# Editing a minibinder against a Streptomyces L,D-transpeptidase domain

The target was an L,D-transpeptidase catalytic domain-containing protein from Streptomyces, and the sequence used may cover just one domain of it.

Target sequence: MKSGSASARFGAKGLVEGTSRKQGTNTTPTGLYDLPFAFGIKAAPSGTVYKYRRVHQSSWWCEDNASRSYNRWTEPRPADCRASESEHLVAYPTQYAYALVIGFNYHRRVHGRGAGIFLHVNGRGATAGCVSVPSAAMRRILTWARPGRAPHMAIGTTSGSTAITRY

Starting design, a 78-residue minibinder: VKNKKKDVNQAILINKESFEEYLKYLRKKVKKGKASEDEKHELRFMENLRKVLKKEGIWDKGLNLFKKKKKKDDDDDQ

Predicted complex (target, then binder):
Amino acid sequence: MKSGSASARFGAKGLVEGTSRKQGTNTTPTGLYDLPFAFGIKAAPSGTVYKYRRVHQSSWWCEDNASRSYNRWTEPRPADCRASESEHLVAYPTQYAYALVIGFNYHRRVHGRGAGIFLHVNGRGATAGCVSVPSAAMRRILTWARPGRAPHMAIGTTSGSTAITRY
Amino acid sequence: VKNKKKDVNQAILINKESFEEYLKYLRKKVKKGKASEDEKHELRFMENLRKVLKKEGIWDKGLNLFKKKKKKDDDDDQ
Repeated sequence: MKSGSASARFGAKGLVEGTSRKQGTNTTPTGLYDLPFAFGIKAAPSGTVYKYRRVHQSSWWCEDNASRSYNRWTEPRPADCRASESEHLVAYPTQYAYALVIGFNYHRRVHGRGAGIFLHVNGRGATAGCVSVPSAAMRRILTWARPGRAPHMAIGTTSGSTAITRY
Repeated sequence: VKNKKKDVNQAILINKESFEEYLKYLRKKVKKGKASEDEKHELRFMENLRKVLKKEGIWDKGLNLFKKKKKKDDDDDQ
């Protein structure tokens, strides 16, 4: 799969309209999203001014629908957020070397719609719903993102009336 | 039928400044009659996206480029 200016990878099952997406479908949600913050196992690239959280051994992203921390960074993982329903962020040293949170289902959470949708470094293939790019592109994106410029990501298809018009 | 793609998935990164610059670029290219059919379509999408961004108040009101600054040079890349 290829986006316009850079090669990007998407969920193995393709794109789905973000407002009707369900967790566990390996789909990438179409929509217009802000980018709440960046994070990474590696130190932020030189020139990064965006909010950057360094990943530590106790850093988890909660994806447990039963948790009050659903679709949130937690450090440490809270008792109501099961490890089997969460991402232990250090476990992905390539993918989460550098990442940006995509604001899907983030500001107003709908449980069951899905969690942990990021822009991150390419792994071994298609994602489970995130968007991924080569490491060099991810580093350039991190220096591109500036808080005063309100960066966003629009995700959609190229044909027909793209998902942009349906946000 | 062959195994060909029907749609290309895209993730487009935009910010306030680059959105206005790209919108200006597309508007100019269409006005000059040099835009491809895809670029004409993209301009339509960008104009609709502009309306969505304004309606939702996504970008700061004090810096909302969609309110049209009343200076001539504000149309460029400011």

All structures and binding outcomes here were computed, and none was measured in the lab.

The site centered on the target strand running from His152 to Gly156. In the starting model, the binder laid its own strand alongside it, with backbone hydrogen bonds from binder Gln10, Ile12 and Ile14 to target Gly156, Ala154 and His152, respectively. At one end lay the target's Trp144 and Arg149, and at the other its loop from Thr157 to Ser159. Three binder helices made up most of the remaining fold. Each variant was built on the best design up to that point, called the working design, and compared with it.

## The helices and loops flanking the strand

Tyr22Arg and Phe66Tyr, made together, improved predicted binding relative to the starting design. Neither original side chain had held a steady contact with the target. Now Tyr66, in the binder's third helix, packed against target Leu32 and His152, while Arg22, in the first helix, lay against target Lys2 despite their shared positive charge. The pose also shifted, bringing binder Leu13 onto target Leu119 and taking binder Leu53 off target Leu32. The new aromatic packing may have helped, but neither edit can be credited alone. Both were carried forward.

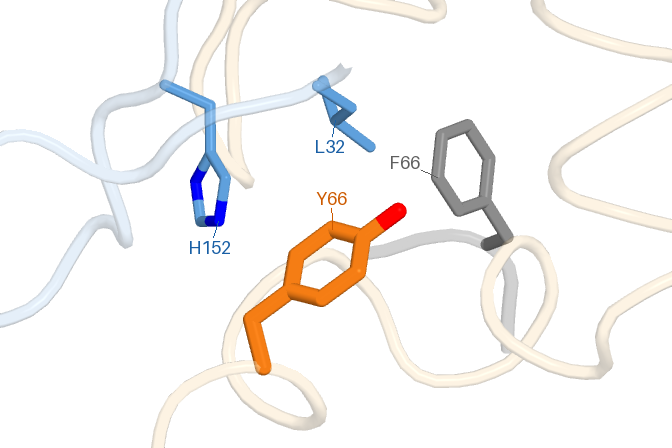
Phe66Tyr beside target Leu32 and His152, with the old binder overlaid on the new pose, the old side chain gray, the new one orange and target residues blue. Only one of the repeated predictions is pictured each time, with dashes for its possible hydrogen bonds; the discussion ignores those that don't recur across predictions.

The variant with Asn15Ile and Tyr66Phe was predicted to bind far less strongly than the working design. Asn15, in the loop just after the binder's strand, had rested on target Trp144 and Arg149, and Tyr66 on Leu32 and His152. After the edits, the binder could not be placed with confidence. Both removed a polar group, though which loss mattered was unclear.

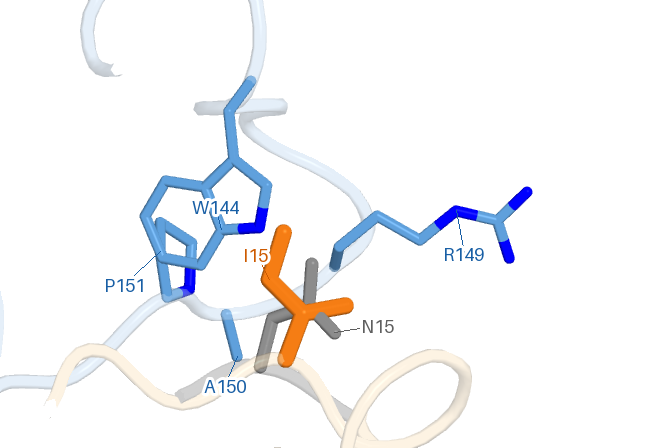
Asn15Ile near target Trp144, Arg149, Ala150 and Pro151.

Asn9Gln with Glu17Arg gave what was likely a much poorer binder, with no reliable modelled pose. Asn9, in the loop before the strand, had packed on target Phe10 and Leu15. Glu17, in the first helix, had formed a salt bridge with target Arg149. Turning that attraction into a repulsion is a plausible cause, although the longer Gln9 may also have contributed.

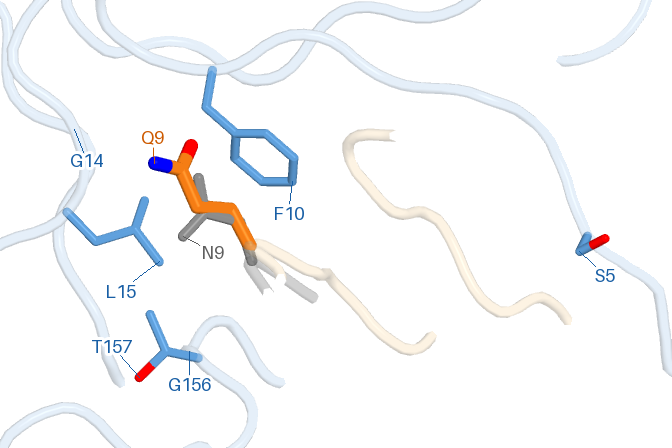
Asn9Gln near target Phe10, Leu15, Gly156 and Thr157.

## The strand opposite His152 and Ala154

Ile14Phe with Asn15Val seemed to diminish predicted affinity sharply, and the binder's placement became uncertain. Ile14 had both hydrogen-bonded to target His152 through the backbone and packed against it. The edits put a bulky ring there and again replaced the Asn15 amide beside Trp144 and Arg149 with a branched hydrocarbon. Either could have been responsible.

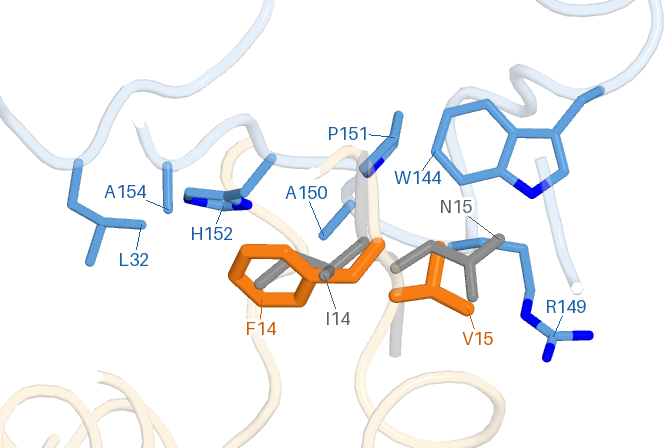
Ile14Phe and Asn15Val near target Leu32, Trp144, Arg149 and His152.

With Ile14Trp and Lys16Gln, predicted binding weakened. Trp14 kept the backbone bond and the packing with target His152, and Gln16, like the lysine before it, only grazed target Arg149. The losses appeared elsewhere: binder Asp7 gave up its hydrogen bond to the backbone of target Ser159, and binder Leu13 left target Leu119. A large ring could thus be accommodated at position 14, but perhaps at some cost to the fit along the strand.

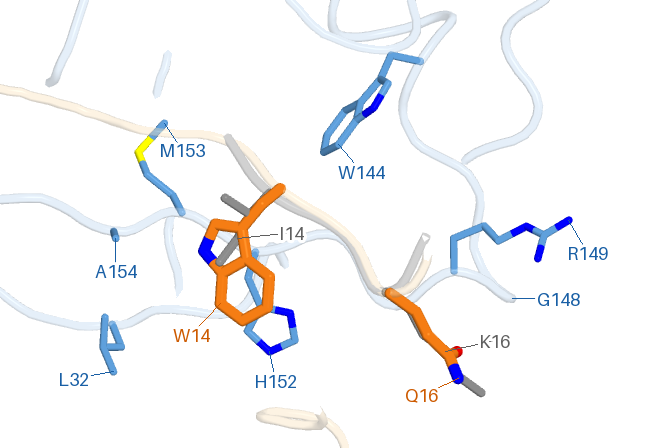
Ile14Trp and Lys16Gln near target Leu32, Trp144, Arg149 and His152.

The Ile12Pro variant was predicted to bind far more weakly, and it had no dependable pose. Ile12 had been paired with target Ala154 in the middle of the binder's strand. Proline has no backbone NH to donate, so it probably broke the hydrogen-bond ladder at its center.

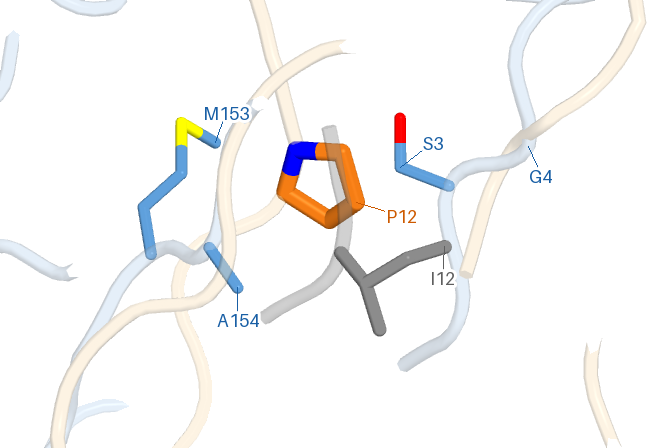
Ile12Pro near target Met153 and Ala154, with the variant overlaid on the working design's pose.

Ile14Lys likely made a far poorer binder as well. Where isoleucine had packed on target His152, the lysine variant yielded no trustworthy arrangement. Lysine can make the same backbone bonds, which suggests that the trouble lay in swapping a compact, strand-favoring hydrophobe for a flexible, charged side chain.

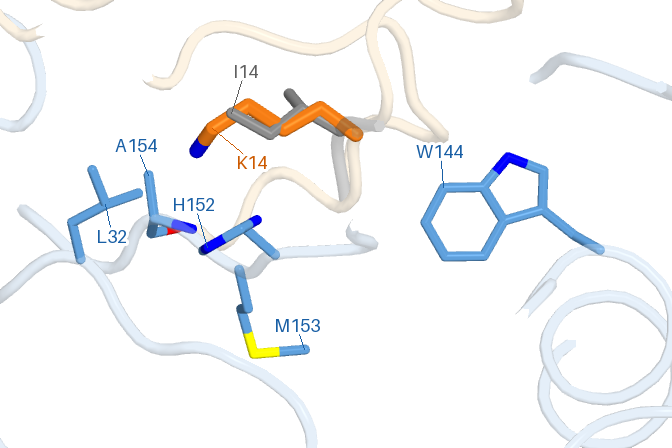
Ile14Lys near target Leu32, His152 and Ala154.

Ile14Asp also appeared to cut predicted affinity steeply, leaving the binder's position unresolved. Aspartate is a poor strand former and offers little nonpolar surface to target His152. Since both charges fared badly, position 14 seemed to need hydrophobic packing more than any electrostatic partner.

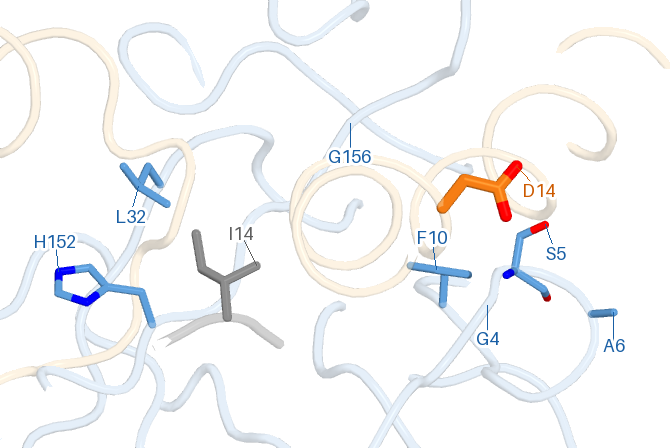
Ile14Asp with target Leu32 and His152 among the residues drawn, the variant overlaid on the working design's pose.

## The third helix beside Ala150

Asn64Met greatly weakened predicted binding. Asn64, in the binder's third helix, had only brushed target Ala150, yet the methionine variant could not be docked convincingly. So slight a contact does not explain the result.

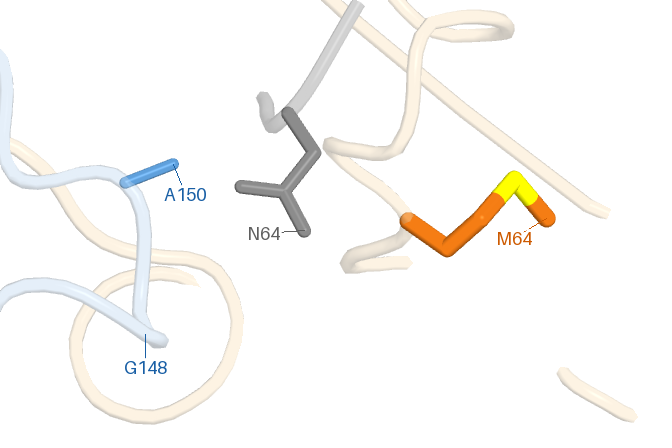
Asn64Met near target Gly148 and Ala150, with the variant overlaid on the working design's pose.

## The strand near Gly156 and Trp144

The Gln10Phe variant was expected to bind less strongly than the working design. Phe10 retained the glutamine's backbone bond with target Gly156 and its packing on Thr158, but the pose shifted and binder Leu13 lost touch with target Leu119. The ring found no new partner, and its bulk may have nudged the strand out of place.

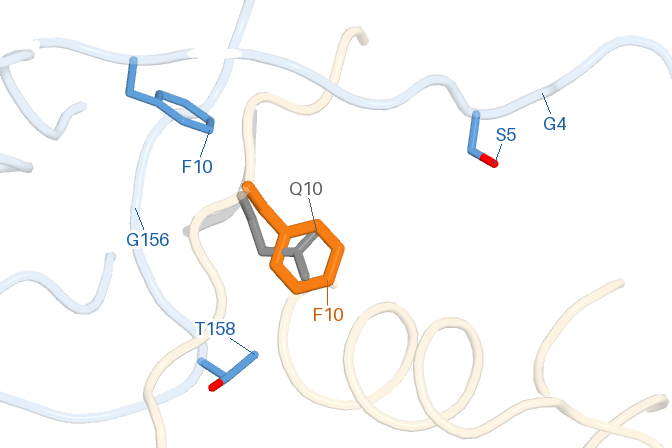
Gln10Phe near target Gly156 and Thr158.

Leu13Pro gave what was likely a far better binder. Leu13 had reached into a hydrophobic patch formed by target Leu119, Ile141, Trp144 and Met153. The smaller proline let go of Leu119, kept the rest and also touched target Met1. Nearby, binder Ile14 gained packing on target Leu32, and binder Ser18 packed on and hydrogen-bonded to Trp144, although binder Ala11 lost Met153 and Phe45 lost Ile155.

Unlike position 12, position 13 had made no backbone hydrogen bond to the target, so proline had none to break. Its rigid, compact ring may have steadied the strand and let its neighbors settle closer. The edit joined the working design.

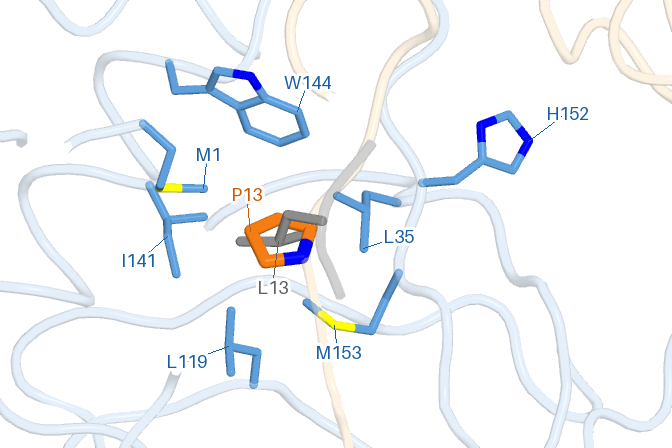
Leu13Pro among target Met1, Leu119, Ile141, Trp144 and Met153.

## The second helix and the strand's hydrophobic face

Phe45Leu seemed to diminish predicted affinity severely, and no clear binding mode remained. From the binder's second helix, Phe45 had lain across target Ala154, Gly156 and Thr157. Such small residues leave a shallow surface that a broad aromatic ring can cover, and leucine probably covered too little of it.

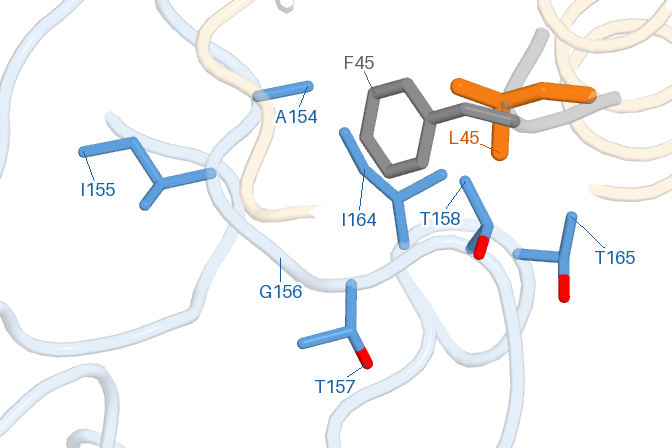
Phe45Leu near target Ala154, Gly156, Thr157 and Ile164.

Arg44Lys left predicted binding about unchanged. Arg44, also in the second helix, had packed on target Thr158 and hydrogen-bonded to it, whereas lysine kept only the packing. Elsewhere, binder Leu65 picked up target Leu32 and His152, and Tyr66 picked up target Asp34. Either the hydrogen bond mattered little or these gains offset it. The working design kept its arginine.

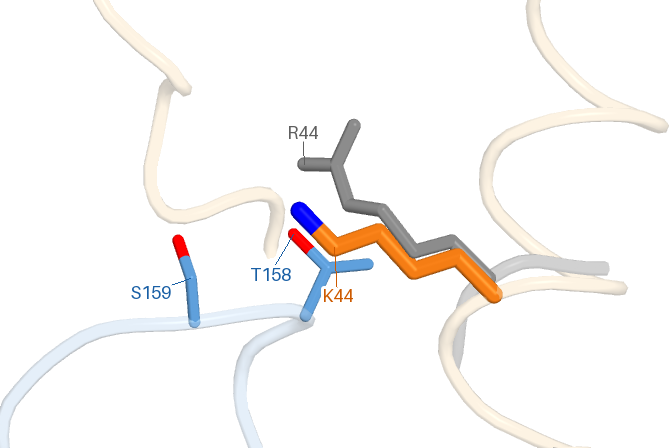
Arg44Lys beside target Thr158 and Ser159.

The variant with Pro13Tyr and Leu53Val was computed to bind far less strongly, without a credible pose. Pro13 had been nestled against target Met1, Ile141, Trp144 and Met153, while Leu53, in the second helix, had made only glancing contact with target Leu32 and Ile164. Tyrosine may have been too large for a patch that accepted leucine and suited proline better, but an effect of Val53 cannot be excluded.

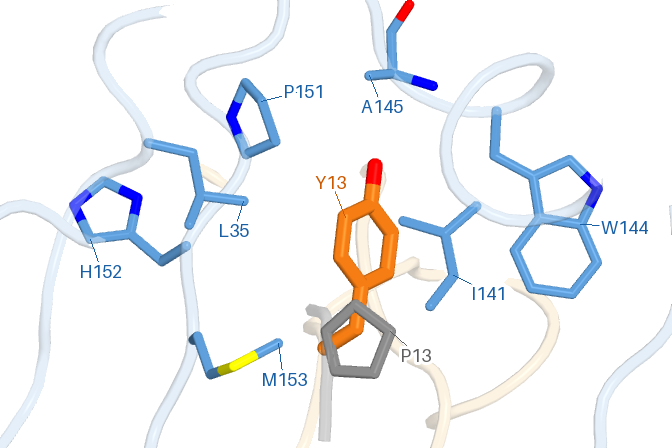
Pro13Tyr near target Ile141, Trp144 and Met153.

## The third helix near His152 and Tyr167

Gly62Ile likely produced a better binder than the working design. Gly62, in the third helix, had scarcely reached target Ala150. Isoleucine packed against target His152 and Tyr167, and binder Ile58 and Leu65 came onto Tyr167 as well. Adding a side chain apparently filled a gap and built a hydrophobic cluster around that ring. The edit was kept.

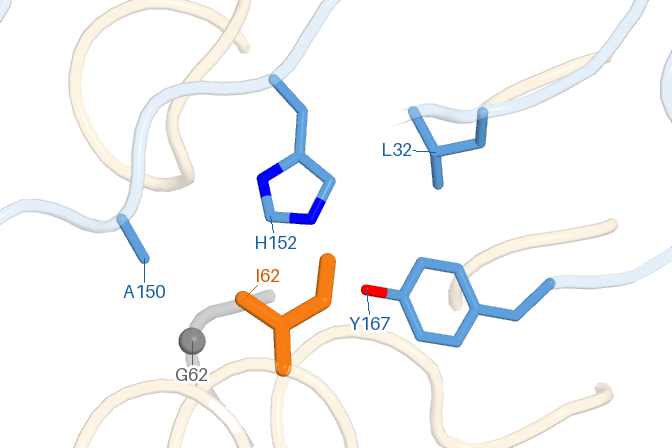
Gly62Ile near target Ala150, His152 and Tyr167, with the old binder overlaid on the new pose.

## What this target wants

The best design overall carried Leu13Pro, Tyr22Arg, Gly62Ile and Phe66Tyr. It was predicted to bind far better than the starting design, and its interface was modelled with confidence.

Final design: VKNKKKDVNQAIPINKESFEERLKYLRKKVKKGKASEDEKHELRFMENLRKVLKKEGIWDKILNLYKKKKKKDDDDDQ

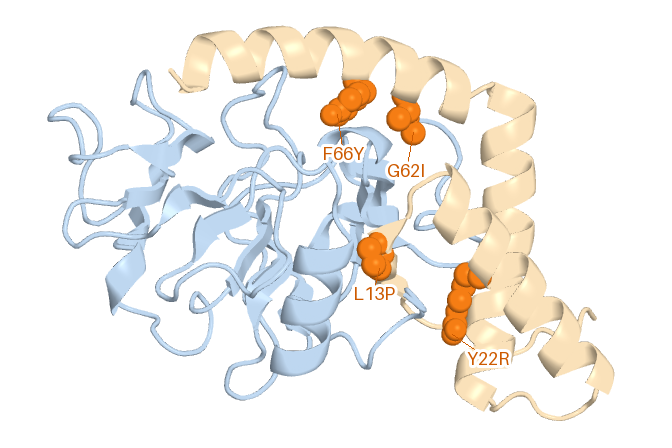
The whole final complex, with the target pale blue, the binder pale orange and the side chains that differ from the start as orange spheres.

The predictions favored an intact pairing of binder positions 10, 12 and 14 with target Gly156, Ala154 and His152. Along that strand, they preferred glutamine to phenylalanine at 10, a residue with a backbone NH at 12, a compact proline at 13 against target Ile141, Trp144 and Met153, and hydrophobic isoleucine at 14.

From the helices, they favored an aromatic ring at binder position 45 over target Ala154 and Gly156, and a hydrophobic side chain at 62 against His152 and Tyr167. Position 44 accepted arginine or lysine. Binder Asn9, Asn15, Glu17 and Tyr66 looked worth keeping, though none was edited alone. In the final model, Glu17 still paired with target Arg149, and Tyr66 had moved to hydrogen-bond with the backbone of target Pro147 and Gly148.

The predictions argued against proline at binder position 12, either charge at 14, shrinking Phe45 to leucine, and methionine at 64. On the weaker evidence of paired edits, they also disfavored large aromatics at 13 or 14, branched hydrophobes at 15, and a positive charge at 17 facing the target's Arg149.